Substitutions in a nanobody against a putative Fis-like DNA-binding protein

The target is a putative Fis-like DNA-binding protein from Neisseriaceae.

Target sequence, possibly one domain of the protein: MQKNAPDIAECITKNLYEYFNDLNGEEPKNVYEMVMVQVEKPLLQHVLEKCGGNQCKAAEILGMNRNTLRKKLLQHDLLS

Starting nanobody, numbered sequentially along the chain: EVQLVESGGGLVQAGGSLRLSCVASGITVSEHNLAWYRQPPGNERDWVATIGGEDLIYADSVKGRFTVSRDNAKNTLYLQMNSLEPEDTATYYCWDHDEKIWGQGTLVTVSS

Co-folded model of the target and the binder:
């Protein structure tokens, strides 16, 4: 990662800080899923774009099984 | 010898529609991982959409406006382009990920 680009960890921390501050007395819930969905979708989208939509190539770059990638793409509505 | 030949490009007004064709020879379109790319004037080729097996994947910039399909009997890949905008002006190319070959391209010009 570039040293001058936003740190992923810092972005997550800042967004969680705002989330907990904006609850207005509501209980926090599903925070793990909330964070993972926000991180996972743009990760998959950008890698797919770099691979021209080639799922096999994208799976290799992501370091995951092709079937696992396909399942995640469906979950994020990135397949039609 | 594998060949991809694009056609259907032309001049169209903003808001219009156009359907591009990519006729393949030397391969079977249903068995290959095929894509559409476009190259705007003076710019790099940008990925548009990919079809592999039954999976369709679109670039964010064209989702909801462009549709990829195949006609296996004609061994042809299609790109249906709706709600065209001036920024869709480009030469459109068909690409085979498996053979690593390009078509010759077809020019689409969208006027305002």
């Amino acid at each position: 990662m570039q040293k001058n680009a936003p740190d992923i960890a810092e972005c997550i921390t800042k967004n969680l800080y705002e989330y907990f501050n904006d609850l207005n007395g509501e209980e926090p819930k599903n925070v793990y899923e909330m964070v993972m969905v926000q991180v996972e979708k743009p990760l998959l989208q950008h890698v797919l774009e770099k691979c021209g939509g080639n799922q096999c190539k994208a799976a290799e770059i992501l370091g995951m099984n092709r079937n696992t990638l396909r399942k995640k793409l469906l979950q994020h509505d990135l397949l039609s | 010898e594998v060949q991809l030949v694009e056609s259907g490009g032309g001049l169209v007004q903003a808001g219009g529609s156009l359907r591009l064709s990519c006729v393949a020879s030397g391969i079977t379109v249903s068995e290959h991982n095929l894509a559409w790319y476009r190259q705007p004037p003076g710019n790099e080729r940008d990925w548009v959409a990919t079809i592999g097996g039954e999976d369709l994947i679109y670039a964010d910039s064209v989702k909801g406006r462009f549709t990829v399909s195949r006609d296996n009997a004609k061994n042809t890949l299609y790109l249906q382009m709706n709600s065209l905008e001036p920024e869709d002006t480009a030469t459109y190319y068909c690409w085979d990920h498996d053979e690593k070959i390009w078509g010759q391209g077809t020019l689409v010009t969208v006027s305002s």

All structures and binding effects described here were computed, and none was measured.

The first step, Thr50→Asp/Asp55→Arg in the nanobody's CDR2, ranked lower than the starting design. Thr50 had hydrogen-bonded to the backbone of target Gly52 and rested against target Gly53. Asp55 had formed a hydrogen bond with target Gln55 and a salt bridge with target Arg70, while lying against target Leu79. The variant could not be placed reliably. An arginine facing Arg70 may be repelled, but either substitution could be responsible.

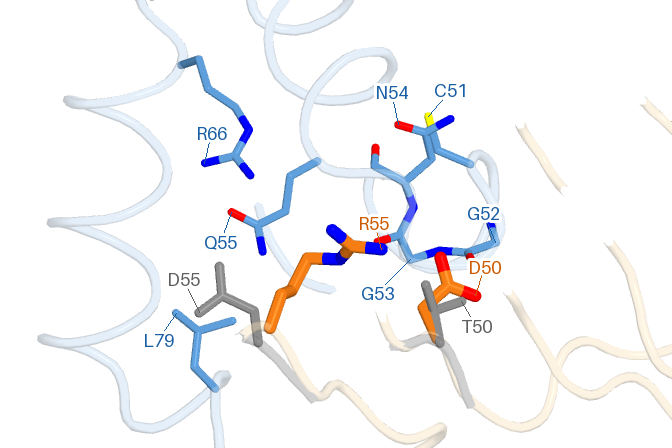
Thr50→Asp/Asp55→Arg laid onto the earlier pose near target Gly52, Gly53 and Gln55, with old side chains gray, new ones orange and target residues blue. Each close-up shows one of several predicted models, with close polar atoms joined by dashes; a bond that most other predictions lack is treated as absent in the text.

With Asn33→Trp in CDR1, predicted binding was weaker. The asparagine had only grazed target Asn54, and the tryptophan variant had no dependable binding position. A bulky indole may not fit there.

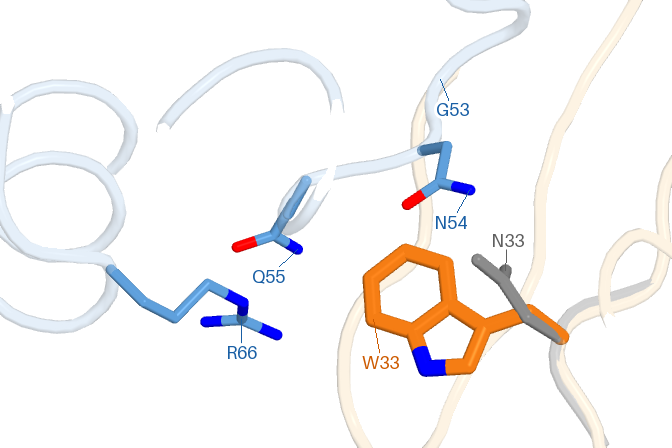
Asn33→Trp overlaid on the earlier pose, near target Asn54 and Gln55.

Ile57→Thr in CDR2 also ranked lower. The isoleucine had nestled among target Leu48, Gly53, Gln55 and Leu79. The variant's placement was uncertain, but a smaller, polar threonine would probably cover those leucines less well.

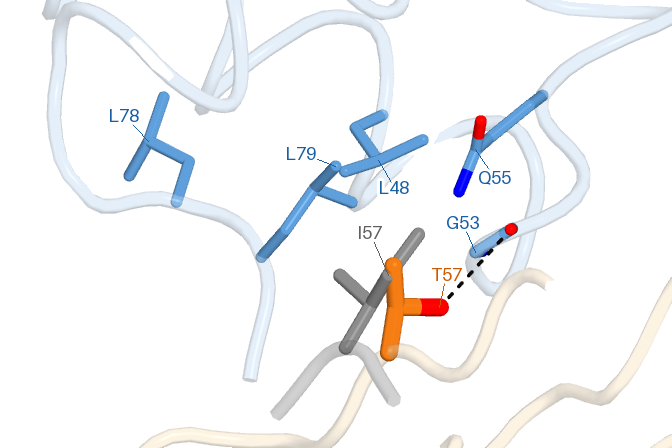
Ile57→Thr with target Leu48, Gly53, Gln55 and Leu79.

His97→Asn in CDR3 left the ranking about unchanged. The histidine had leaned on target Gly52 and hydrogen-bonded to its backbone. Asparagine can also donate a hydrogen bond, but the modelled complex was too uncertain to show whether it did. The starting design stayed in place.

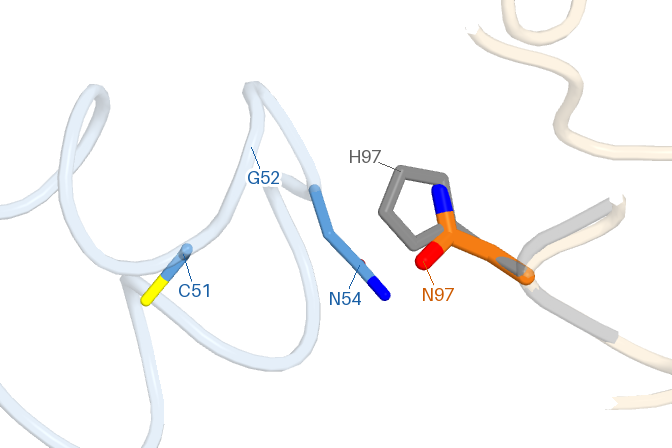
His97→Asn beside target Cys51, Gly52 and Asn54.

Computed binding went up with Val29→Ala/Gly52→Tyr, which became the best design so far. Nanobody position 29, in CDR1, made no lasting contact with either residue. In CDR2, the nanobody's Gly52 had made none either, whereas the new tyrosine lay against target Cys56. An aromatic ring covering a cysteine is a plausible source of the gain, though neither substitution was tested alone.

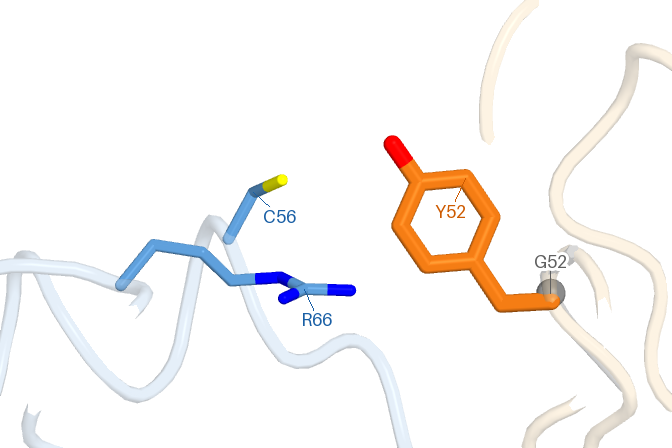
Gly52→Tyr with target Cys56 and Arg66.

On that new background, Asp55→Thr/Ile57→Val ranked far lower. No trustworthy arrangement emerged to replace the contacts of Asp55 with target Gln55 and Arg70, or of Ile57 with target Leu48 and Leu79. Threonine lacks the charge for a salt bridge and valine is a carbon short of isoleucine, so both may have contributed.

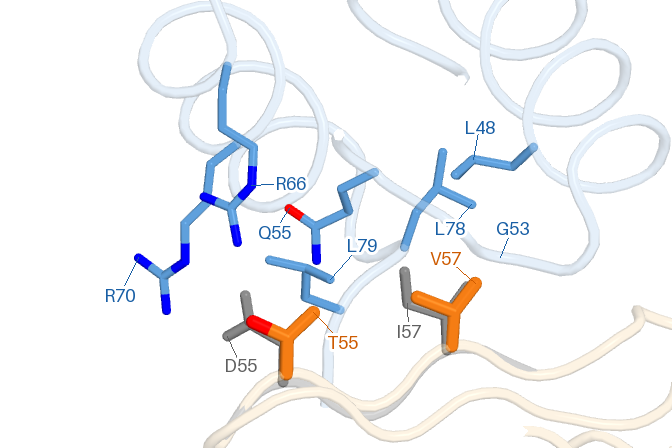
Asp55→Thr/Ile57→Val superimposed on the earlier pose, near target Leu48, Gln55, Arg70 and Leu79.

Asn33→Gln made predicted binding much weaker. In the best design so far, nanobody Asn33 now hydrogen-bonded to target Asn54, while the glutamine variant found no clear position on the target. Glutamine carries the same amide one carbon farther out, so together with the tryptophan result this suggests that the site has little room for a longer side chain.

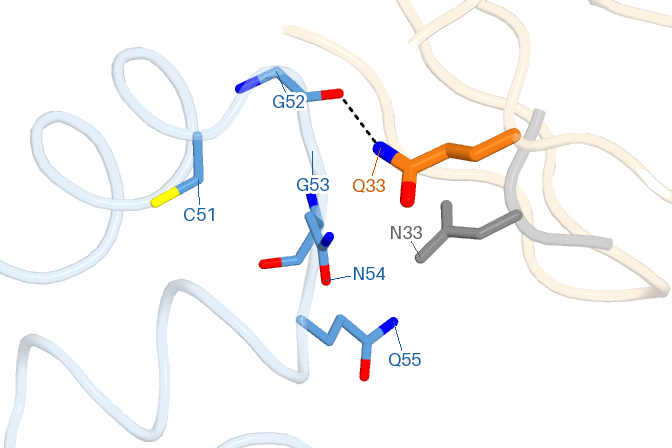
Asn33→Gln near target Gly53, Asn54 and Gln55.

His97→Asn came up again, now on the design carrying Ala29 and Tyr52, and ranked far lower. Here the histidine had touched target Asn54 as well as bonding to and resting on target Gly52. The variant's placement was again unreliable. The ring may matter more in this interface, and a substitution that looks neutral on one background need not be so on another.

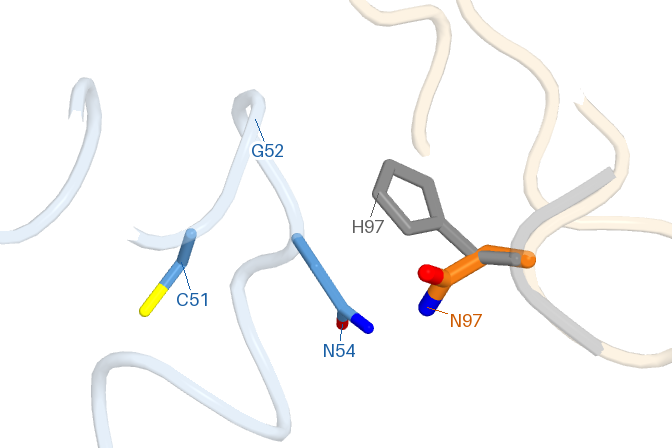
His97→Asn laid onto the earlier pose beside target Gly52 and Asn54.

Computed binding fell sharply with Asp55→Asn, and the complex was left poorly defined. Asparagine is nearly the same size as aspartate and could in principle still hydrogen-bond to target Gln55, but it cannot form a salt bridge with target Arg70. This single substitution therefore points to the negative charge as important.

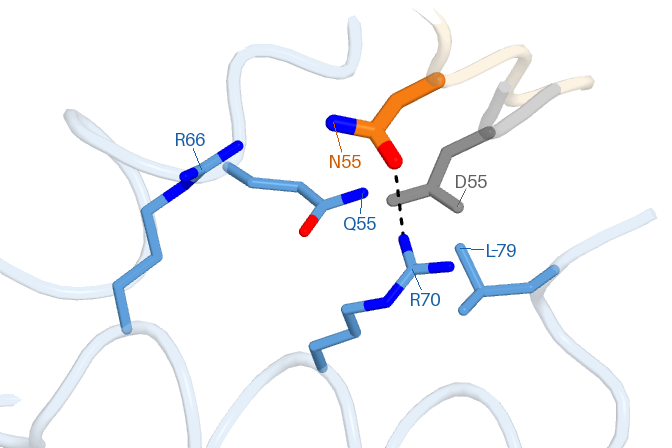
Asp55→Asn with target Gln55, Arg66, Arg70 and Leu79.

Tyr52→Pro/Asp55→Glu was expected to hurt badly. The variant, which could not be positioned with confidence, lacked the ring that had covered target Cys56. Glutamate keeps the charge that had paired with target Arg70 but reaches farther, and proline could distort CDR2. The pair does not show whether glutamate alone would be tolerated.

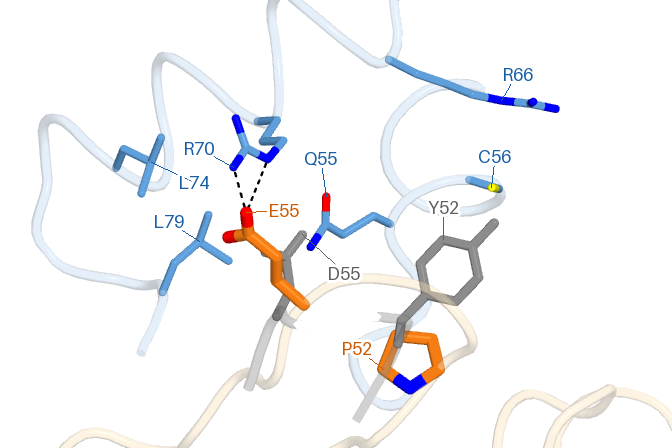
Tyr52→Pro/Asp55→Glu near target Gln55, Cys56 and Arg70.

Tyr52→Phe/Asp55→Trp ranked far lower too, with no convincing model of the complex. Phenylalanine retains a ring that might still sit on target Cys56, whereas tryptophan puts uncharged bulk where the salt bridge to target Arg70 had been. Position 55 is the likelier culprit, though the effects were not separated.

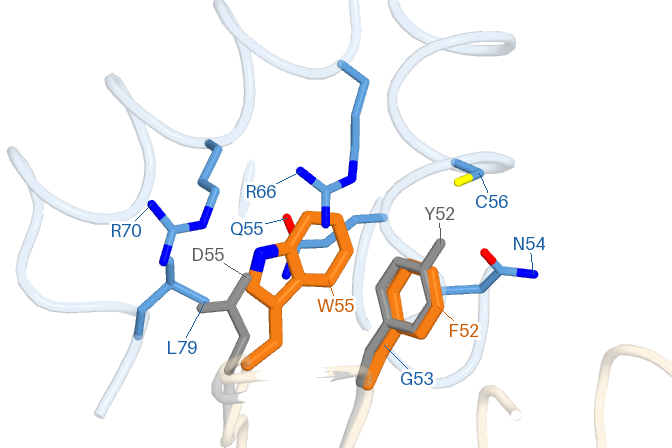
Tyr52→Phe/Asp55→Trp overlaid on the earlier pose, near target Gln55, Cys56 and Arg70.

Tyr58→Arg in CDR2 strengthened predicted binding and was carried forward. Both the old and new side chains only brushed target Ser80. Elsewhere, nanobody Leu56 stopped packing against Ser80, and framework Asp60 lost its hydrogen bond to target Gln45. These contacts do not explain the gain.

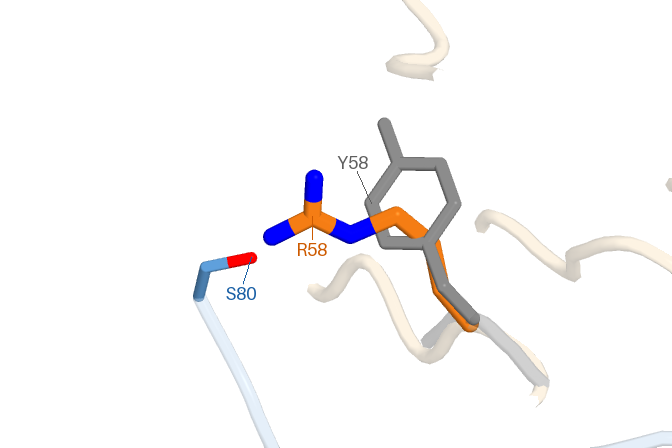
Tyr58→Arg beside target Ser80.

Thr50→His/Ile57→Leu sent computed binding far down. Thr50 had fitted against target Gly52 and Gly53, and Ile57 against the patch around target Leu48 and Leu79; the variant gave no reliable picture of either site. Histidine may be too large so near the target's backbone, and leucine branches differently from isoleucine, but the loss cannot be assigned to one of them.

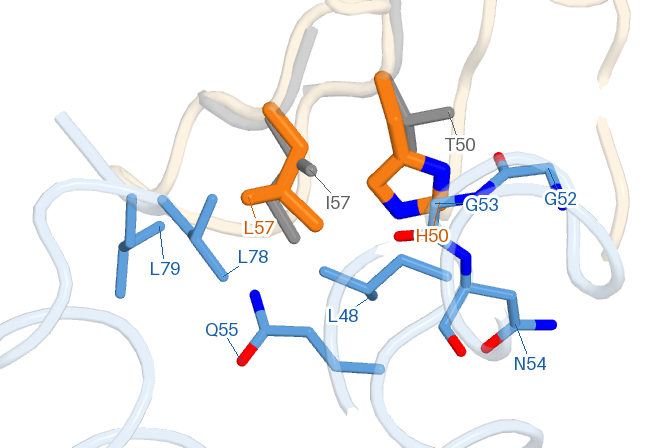
Thr50→His/Ile57→Leu superimposed on the earlier pose, near target Leu48, Gly52, Gly53 and Leu79.

Predicted binding was much weaker with Asp55→Lys. The aspartate had been touching target Gln55, Arg70 and Leu79, and the lysine variant did not settle into a credible position. Reversing the charge presumably trades attraction to Arg70 for repulsion, although the asparagine result suggests that losing the charge is already costly.

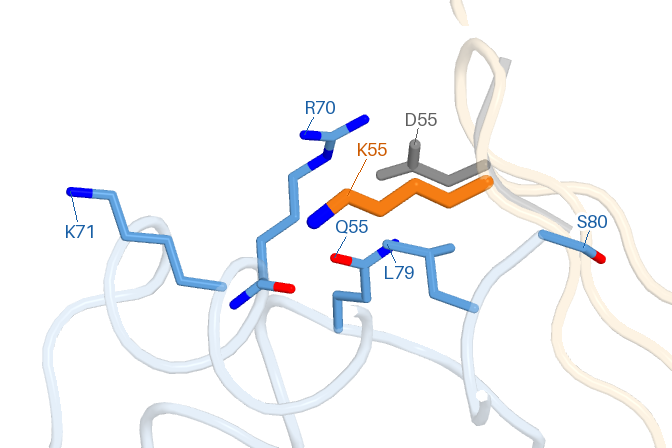
Asp55→Lys laid onto the earlier pose near target Gln55, Arg70 and Lys71.

Ala59→His in CDR2 ranked higher and became the best design so far. The alanine had hardly reached target Glu49, while the histidine lay against it and formed a hydrogen bond. A longer side chain able to donate to a carboxylate suits this spot, which probably accounts for the improvement.

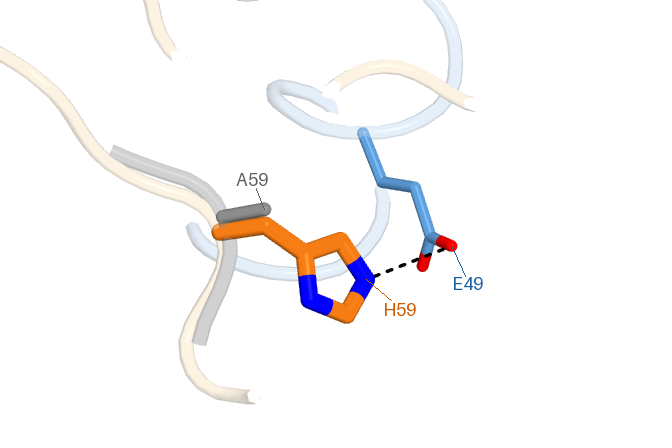
Ala59→His with target Glu49.

Leu56→Phe in CDR2 was expected to hurt. Both residues made the same backbone-to-backbone hydrogen bond with target Ser80, and the phenylalanine also packed against that serine. The contacts leave the decline unexplained, and show that added contact need not improve a design.

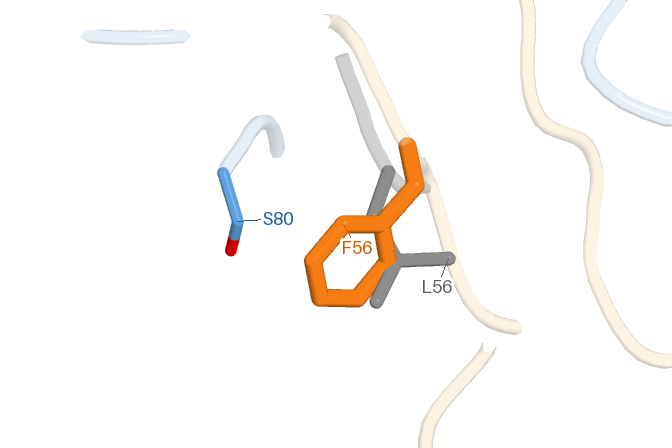
Leu56→Phe beside target Ser80.

Thr50→Asp, this time alone, ranked far lower, and the variant's position was uncertain. Threonine had hydrogen-bonded to the backbone of target Gly52 and touched target Gly53. If its hydroxyl was the donor, a charged aspartate could not take over, and would also be costly to bury. This substitution may thus have contributed to the loss in the first step.

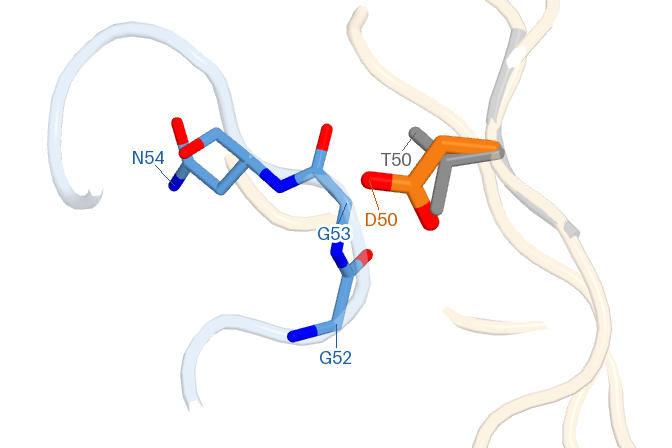
Thr50→Asp overlaid on the earlier pose, near target Gly52, Gly53 and Asn54.

The best design overall carried Val29→Ala/Gly52→Tyr/Tyr58→Arg/Ala59→His. It ranked far higher than the start, although its predicted interface was only moderately certain.

Final sequence: EVQLVESGGGLVQAGGSLRLSCVASGITASEHNLAWYRQPPGNERDWVATIYGEDLIRHDSVKGRFTVSRDNAKNTLYLQMNSLEPEDTATYYCWDHDEKIWGQGTLVTVSS

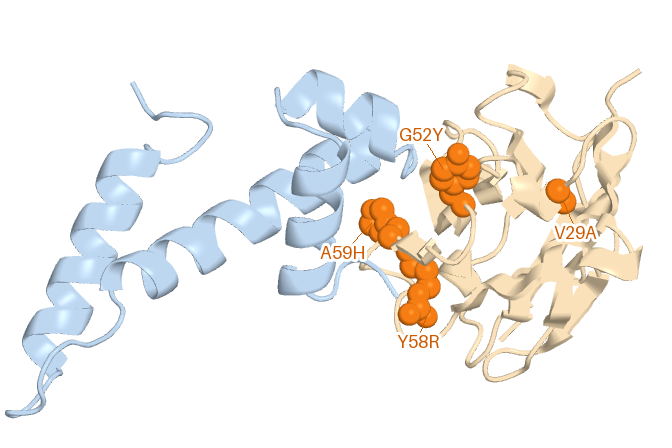
The whole final complex, with the target pale blue, the nanobody pale orange and side chains that differ from the start as orange spheres.

Against this target, the predictions favor a binder that grips the loop at target Gly52, Gly53 and Asn54 with closely fitting hydrogen-bonding groups. Nanobody Thr50, His97 and the untested framework Trp47 bonded to the Gly52 backbone, while nanobody Asn33 paired with Asn54. Next to that loop, the predictions favor an acidic side chain at nanobody position 55, facing target Arg70 and Gln55, and a hydrophobic isoleucine at 57, against target Leu48 and Leu79.

Around the edge, histidine at nanobody position 59 suited target Glu49. Backbone bonds from nanobody Leu56 to target Ser80, and a bond from framework Lys63 to the backbone of target Asp77, completed the modelled interface. Tyr52 with Ala29, and Arg58, are worth keeping with less clear reasons, since even the tyrosine's contact with target Cys56 was not a steady feature of the final model.

The substitutions to avoid, by these predictions, are neutral or positive residues at nanobody position 55, longer side chains at 33, aspartate at 50, threonine at 57, phenylalanine at 56 and, in the improved design, asparagine at 97.